# Side-chain swaps in a minibinder for an archaeal LEA type 2 protein

The target, an archaeal LEA type 2 family protein (possibly one domain of it): MITGFSILNVEGKIDSSDALARQRFPRLNINIDKVSTAGAKLDVEYTFEADYHDGETKDSKRIGHIKLNGVVEVTESKDETTKVLEKWNKDHVLPINLAEEIINGLNFRCSATGTLVAYSLGLIPPLVISTTKIQEGPQNK

The starting binder, 81 residues long: SMELSIRPKAEGKFFVILQDKGKIMNGEADLNKGRAELNVAPDVSLEDVIAKVRSFIEQYEDKEKYAENAQAAKILLKALQ

The site combines a target strand, Leu28 to Ile32, with a loop carrying His92, Val93 and Leu94 and a helical surface that includes Ile96, Glu100 and Ile103. The binder's third strand makes backbone hydrogen bonds to the target strand, while side chains from its sheet rest on the loop and helix.

All structures and binding effects here are model predictions, not experimental results. Each candidate is compared with the reference, the best design so far, which is initially the starting binder.

## Y66W

Binder Tyr66 sits in a loop with no stable target contact. With tryptophan there, the ranking is essentially unchanged. The larger ring reaches target Gly137 and Pro138, and the pose shifts so that binder Ile24 meets target Ile30. These contacts bring no net predicted gain, so Tyr66 stays.

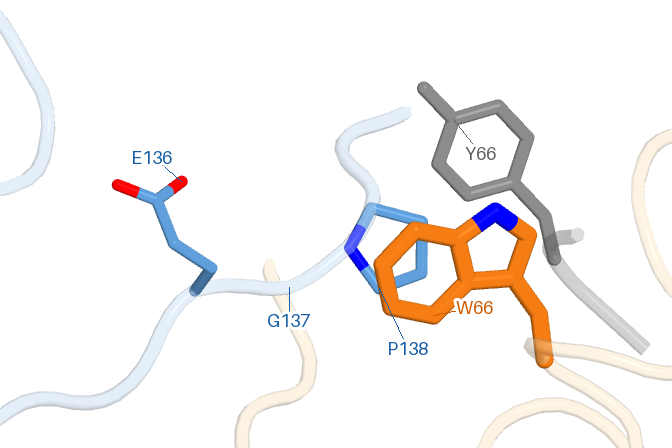
Y66W near target Glu136, Gly137 and Pro138, with the old side chain gray, the new one orange and target residues blue. In every panel, a dashed line is a polar contact in that particular model; a bond that most other predictions lack is treated as absent in the text.

## E3M

On the first strand, binder Glu3 forms a salt bridge with target Lys87 and rests against Val93, though it also lies near the like-charged Asp91. Methionine is predicted to impair binding and is dropped. It keeps only the Val93 contact, and the pose moves. The salt bridge is probably worth more than the repulsion costs.

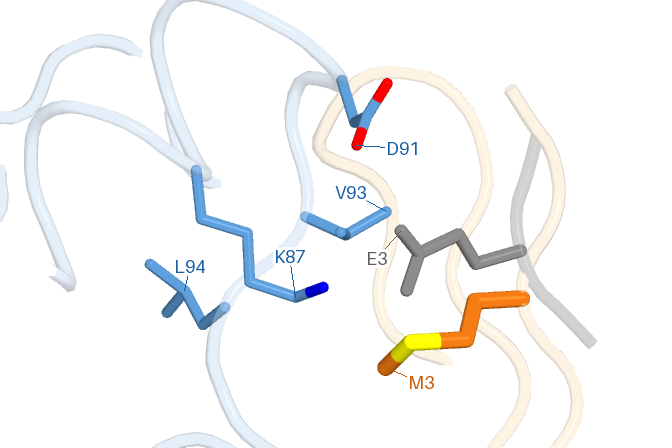
E3M with target Lys87, Asp91, Val93 and Leu94.

## Q19E

Binder Gln19, on the second strand, lies against target Val93 and hydrogen-bonds to the Leu94 backbone. The glutamate candidate ranks lower, so Gln19 remains. The hydrogen bond is still modelled and packing extends to Leu94, so the likely cost is placing a charge in a largely nonpolar patch.

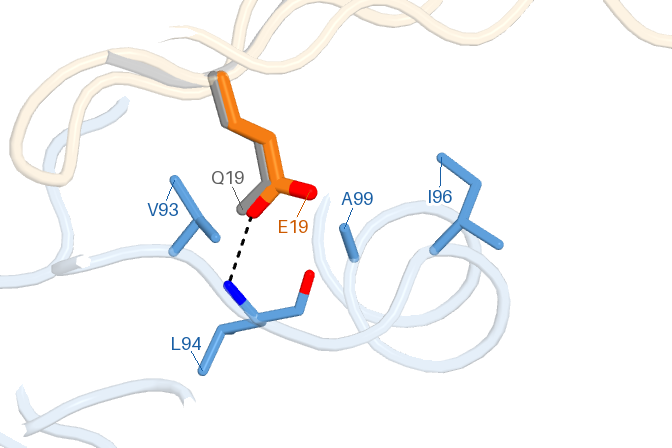
Q19E with target Val93, Leu94, Ile96 and Ala99.

## E3L and G22V

One swap replaces binder Glu3, the partner of target Lys87. The other replaces loop residue Gly22, whose backbone hydrogen-bonds to target Ile32 and His92. The predicted effect is strongly negative, and both are discarded. No reliable complex emerges. Leucine cannot form the salt bridge, and branched valine may not tolerate a loop shape open to glycine, but their shares cannot be separated.

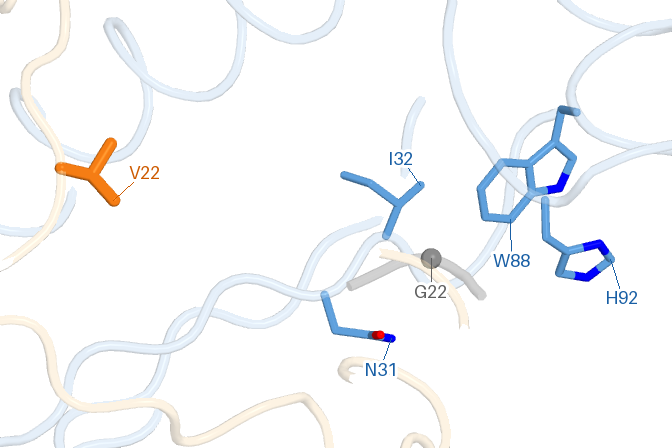
G22V overlaid on the reference pose, with target Asn31, Ile32, Trp88 and His92.

## I24L

Binder Ile24, on the third strand, pairs its backbone with target Ile30 and its side chain touches Ile32 and Ile103. Leucine is predicted to improve binding, and this candidate becomes the reference. It keeps those contacts and adds packing against Ile30, while the pose shifts and binder Lys23 loses a hydrogen bond to target Asn31. Leucine may fit this hydrophobic cluster more comfortably in this particular sequence.

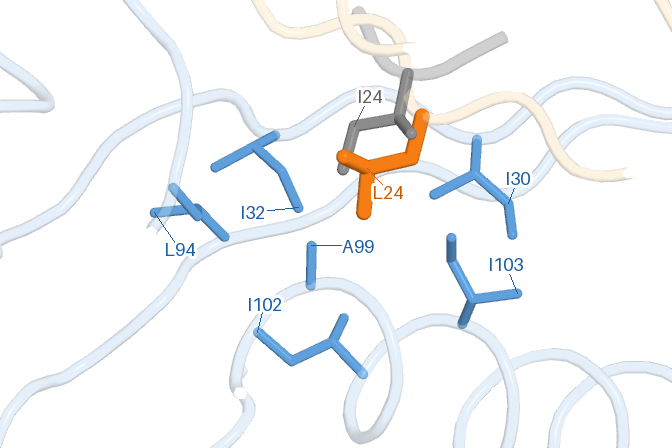
I24L among target Ile30, Ile32, Leu94, Ala99, Ile102 and Ile103.

## E37A and P42T

Binder Glu37, on the fourth strand, has no lasting target contact, and loop residue Pro42 only grazes target Asn29. This candidate ranks far lower and is rejected. Its binding mode cannot be placed with confidence. So little contact does not explain that, although losing proline's rigidity might unsettle the loop.

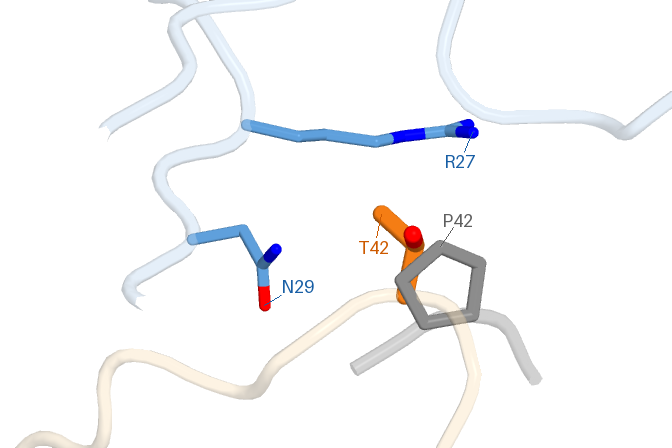
P42T near target Arg27 and Asn29.

## I17L and R35Q

Binder Ile17, on the second strand, covers target Ile96, Glu100 and Ile103, while Arg35 on the fourth has no steady partner. Predicted binding holds level, and neither swap is kept. Leu17 trades Ile96 for Ala99, binder Arg7 also leaves Ile96, and Gln35 stays unengaged. Either aliphatic shape seems able to cover the helix.

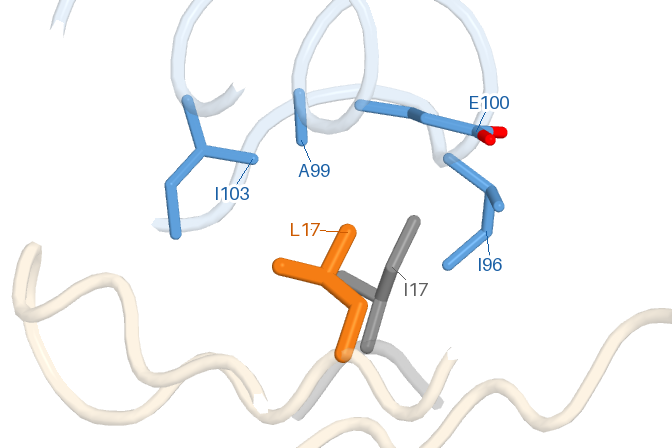
I17L against target Ile96, Ala99, Glu100 and Ile103.

## E37K

This swap reverses the charge of binder Glu37, which has no regular hold on the target. The candidate ranks alongside the reference and is not adopted. The pose shifts, but lysine finds no partner either, suggesting that charge matters little here.

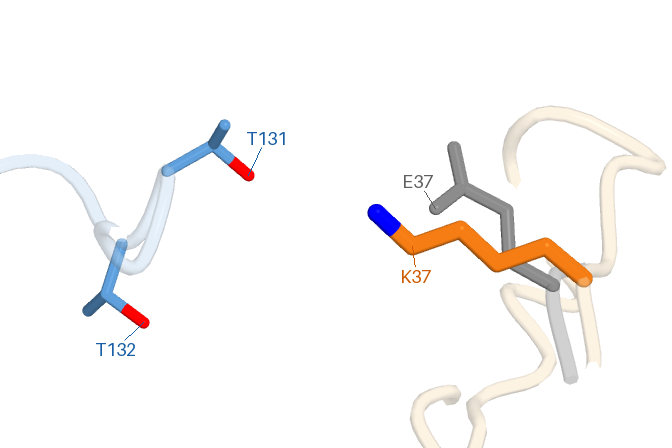
E37K near target Thr131 and Thr132.

## R7E and R35A

From the first strand, binder Arg7 leans on target Ile96, hydrogen-bonds to Asn97 and forms a salt bridge with Glu100. Binder Arg35 makes no stable contact. Together the swaps have a negative predicted effect and are dropped. Glu7 merely brushes Ile96, and Ala35 gains nothing. Replacing Glu100's partner with a like charge is the probable cause, though R7E is not tested alone.

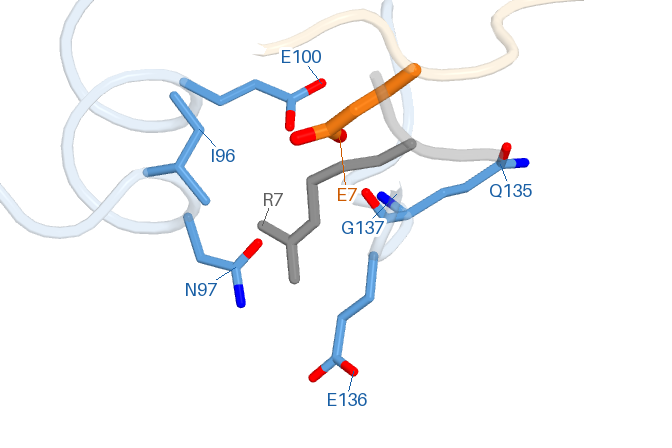
R7E with target Ile96, Asn97, Glu100 and residues Gln135 to Gly137.

## E37N and Q71K

Neither binder Glu37 nor Gln71, in the second helix, consistently touches the target. The ranking hardly moves, so the reference stands. The replacements also stay clear of the interface, which fits that result.

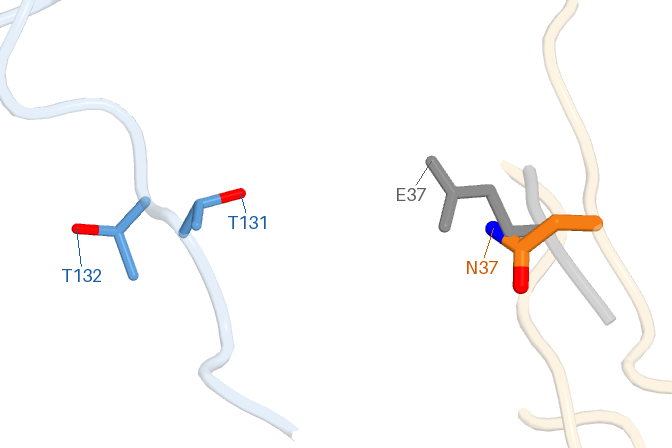
E37N near target Thr131 and Thr132.

## Q19L

In the reference, binder Gln19 contacts target Val93 and Leu94 and hydrogen-bonds to the latter's backbone. The predicted effect of leucine is neutral, and glutamine stays. Leu19 gives up the hydrogen bond and nestles against Val93, Ile96 and Ala99. Packing apparently compensates, so both uncharged residues suit a spot where glutamate does poorly.

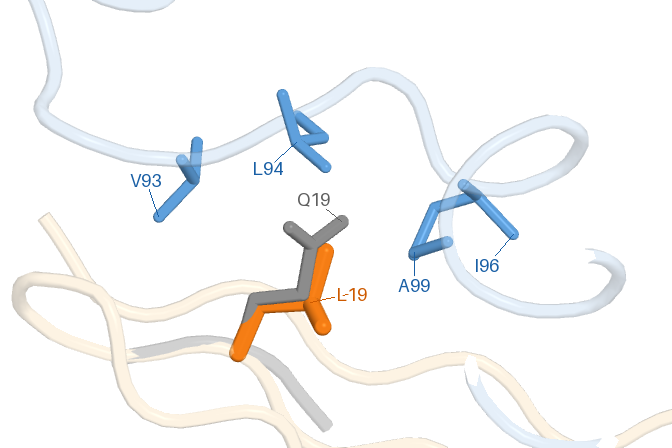
Q19L with target Val93, Leu94, Ile96 and Ala99.

## S5L and N26Y

Binder Ser5, on the first strand, touches target Ile96, and Asn26, on the third, touches Ile103. The pair is predicted to impair binding and is set aside. Tyr26 keeps Ile103 and reaches Asn107 with packing and a hydrogen bond. Leu5 still touches Ile96, but binder Arg7 no longer does, so crowding by the larger side chain is one possible explanation.

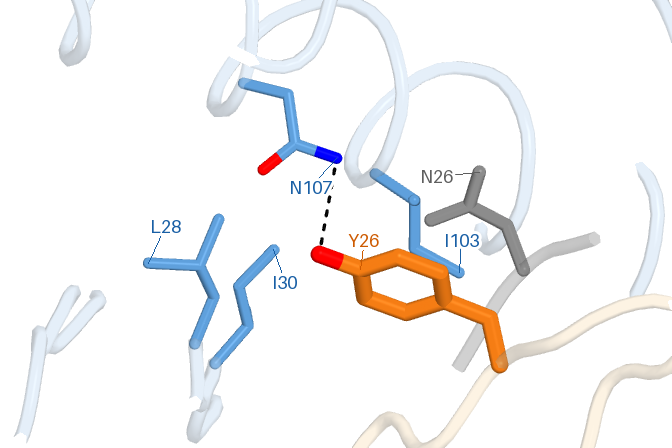
N26Y with target Leu28, Ile30, Ile103 and Asn107.

## R35E and K63E

Binder Arg35 and loop residue Lys63 both lack steady target contacts. Making them acidic leaves predicted binding about the same, and the swaps are not carried forward. Neither glutamate engages the target, which probably explains the tolerance.

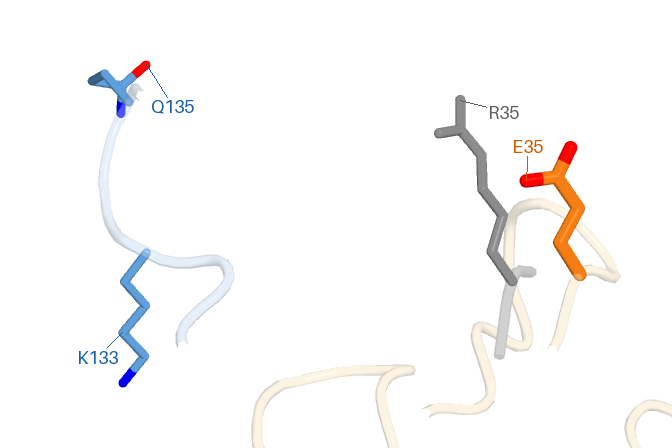
R35E near target Lys133 and Gln135.

## P8K and N26Y

Binder Pro8 lies in the first strand without a stable target contact, and Asn26 rests on target Ile103. This candidate ranks higher and becomes the reference, with both swaps kept. Tyr26 packs against Ile103 and hydrogen-bonds to Asn107, a plausible match for a nonpolar ring with a polar tip. Lys8 gains no partner, but removing proline could regularize the strand. Since N26Y loses ground when paired with S5L, and is never tested alone, the credit belongs to the combination.

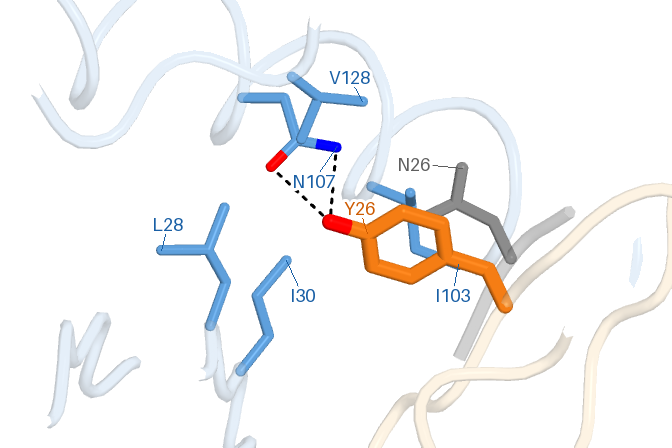
N26Y with target Leu28, Ile30, Ile103, Asn107 and Val128.

## E11A

Binder Glu11 is a loop residue with no persistent target contact. Alanine makes no appreciable difference to the ranking and is not kept. It has no partner either, so this side chain seems to contribute little.

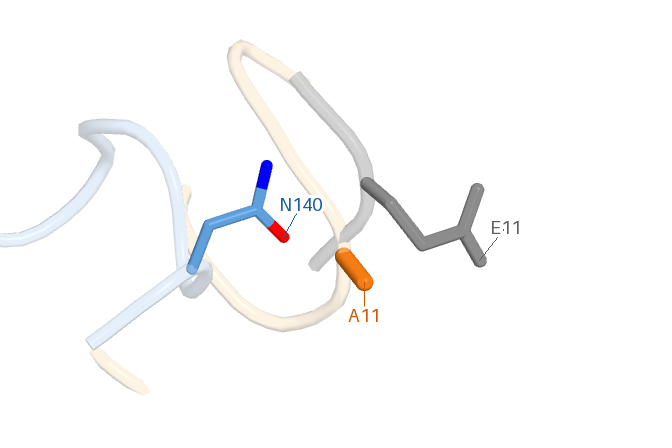
E11A near target Asn140.

## L24Y and Y26M

Binder Leu24 sits among target Ile30, Ile32 and Ile103, while Tyr26 links Ile103 and Asn107. These swaps are predicted to impair binding severely, and both are rejected. Tyr24 keeps the strand pairing, extends to Leu94 and Ala99, and hydrogen-bonds to the Leu94 backbone. Met26 touches Ile30 and Ile103 but loses the Asn107 bond. An overfilled cluster, the missing bond or both may be responsible: a wider reach does not guarantee a better fit.

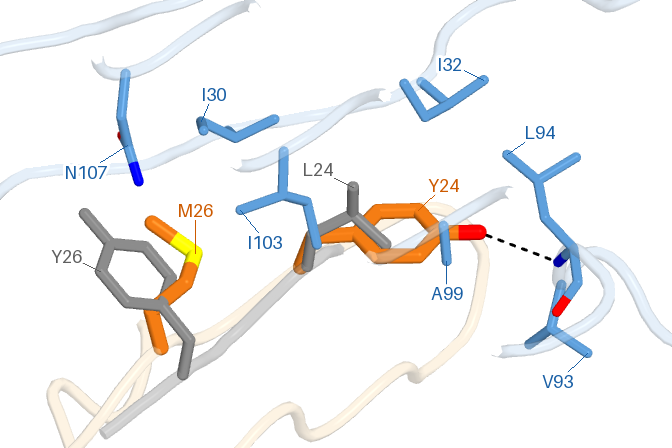
L24Y and Y26M with target Ile30, Ile32, Val93, Leu94, Ala99, Ile103 and Asn107.

## L24I

This swap returns binder Leu24, which contacts target Ile30, Ile32 and Ile103, to isoleucine. The candidate ranks about level, so leucine stays. Ile24 makes the same contacts, while binder Phe15 picks up target Ile103 and binder Asn39 picks up target Arg27. Leucine's earlier advantage therefore seems to depend on context, and it is not evident with Lys8 and Tyr26 present.

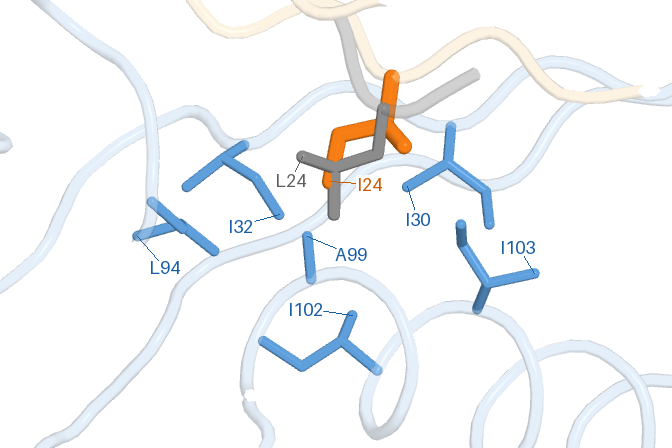
L24I among target Ile30, Ile32, Leu94, Ala99, Ile102 and Ile103.

## The final design

The best design carries P8K, I24L and N26Y: SMELSIRKKAEGKFFVILQDKGKLMYGEADLNKGRAELNVAPDVSLEDVIAKVRSFIEQYEDKEKYAENAQAAKILLKALQ

It ranks far higher than the starting binder, and its interface is predicted with confidence.

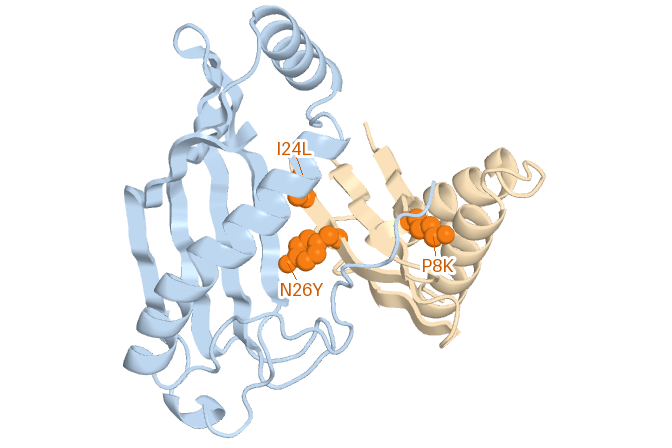
The final complex, with the target pale blue, the binder pale orange and side chains that differ from the start as orange spheres.

## What this target wants

The predictions favor a binder sheet that pairs with the target's strand and covers the neighboring hydrophobic surface. The backbone links run from binder Leu24 to target Ile30, from Gly22 to Ile32 and His92, and from Ser1 to Asp91.

At the center, the models favor leucine or isoleucine at binder positions 17 and 24, both reaching target Ile103. Position 19 accepts uncharged glutamine or leucine beside target Val93. Tyrosine at 26, bridging to target Asn107, is favored together with Lys8. Around this core, the preferred designs keep binder Glu3 opposite target Lys87, binder Arg7 opposite target Glu100, and a small Ser5 on target Ile96.

The predictions argue against glutamate at binder position 19 and against losing either salt bridge. Leu5, Val22, Thr42 and Tyr24 with Met26 also call for caution, though each appears only in a double swap. Swaps confined to binder positions 11, 35, 37, 63, 66 and 71 offer no predicted gain.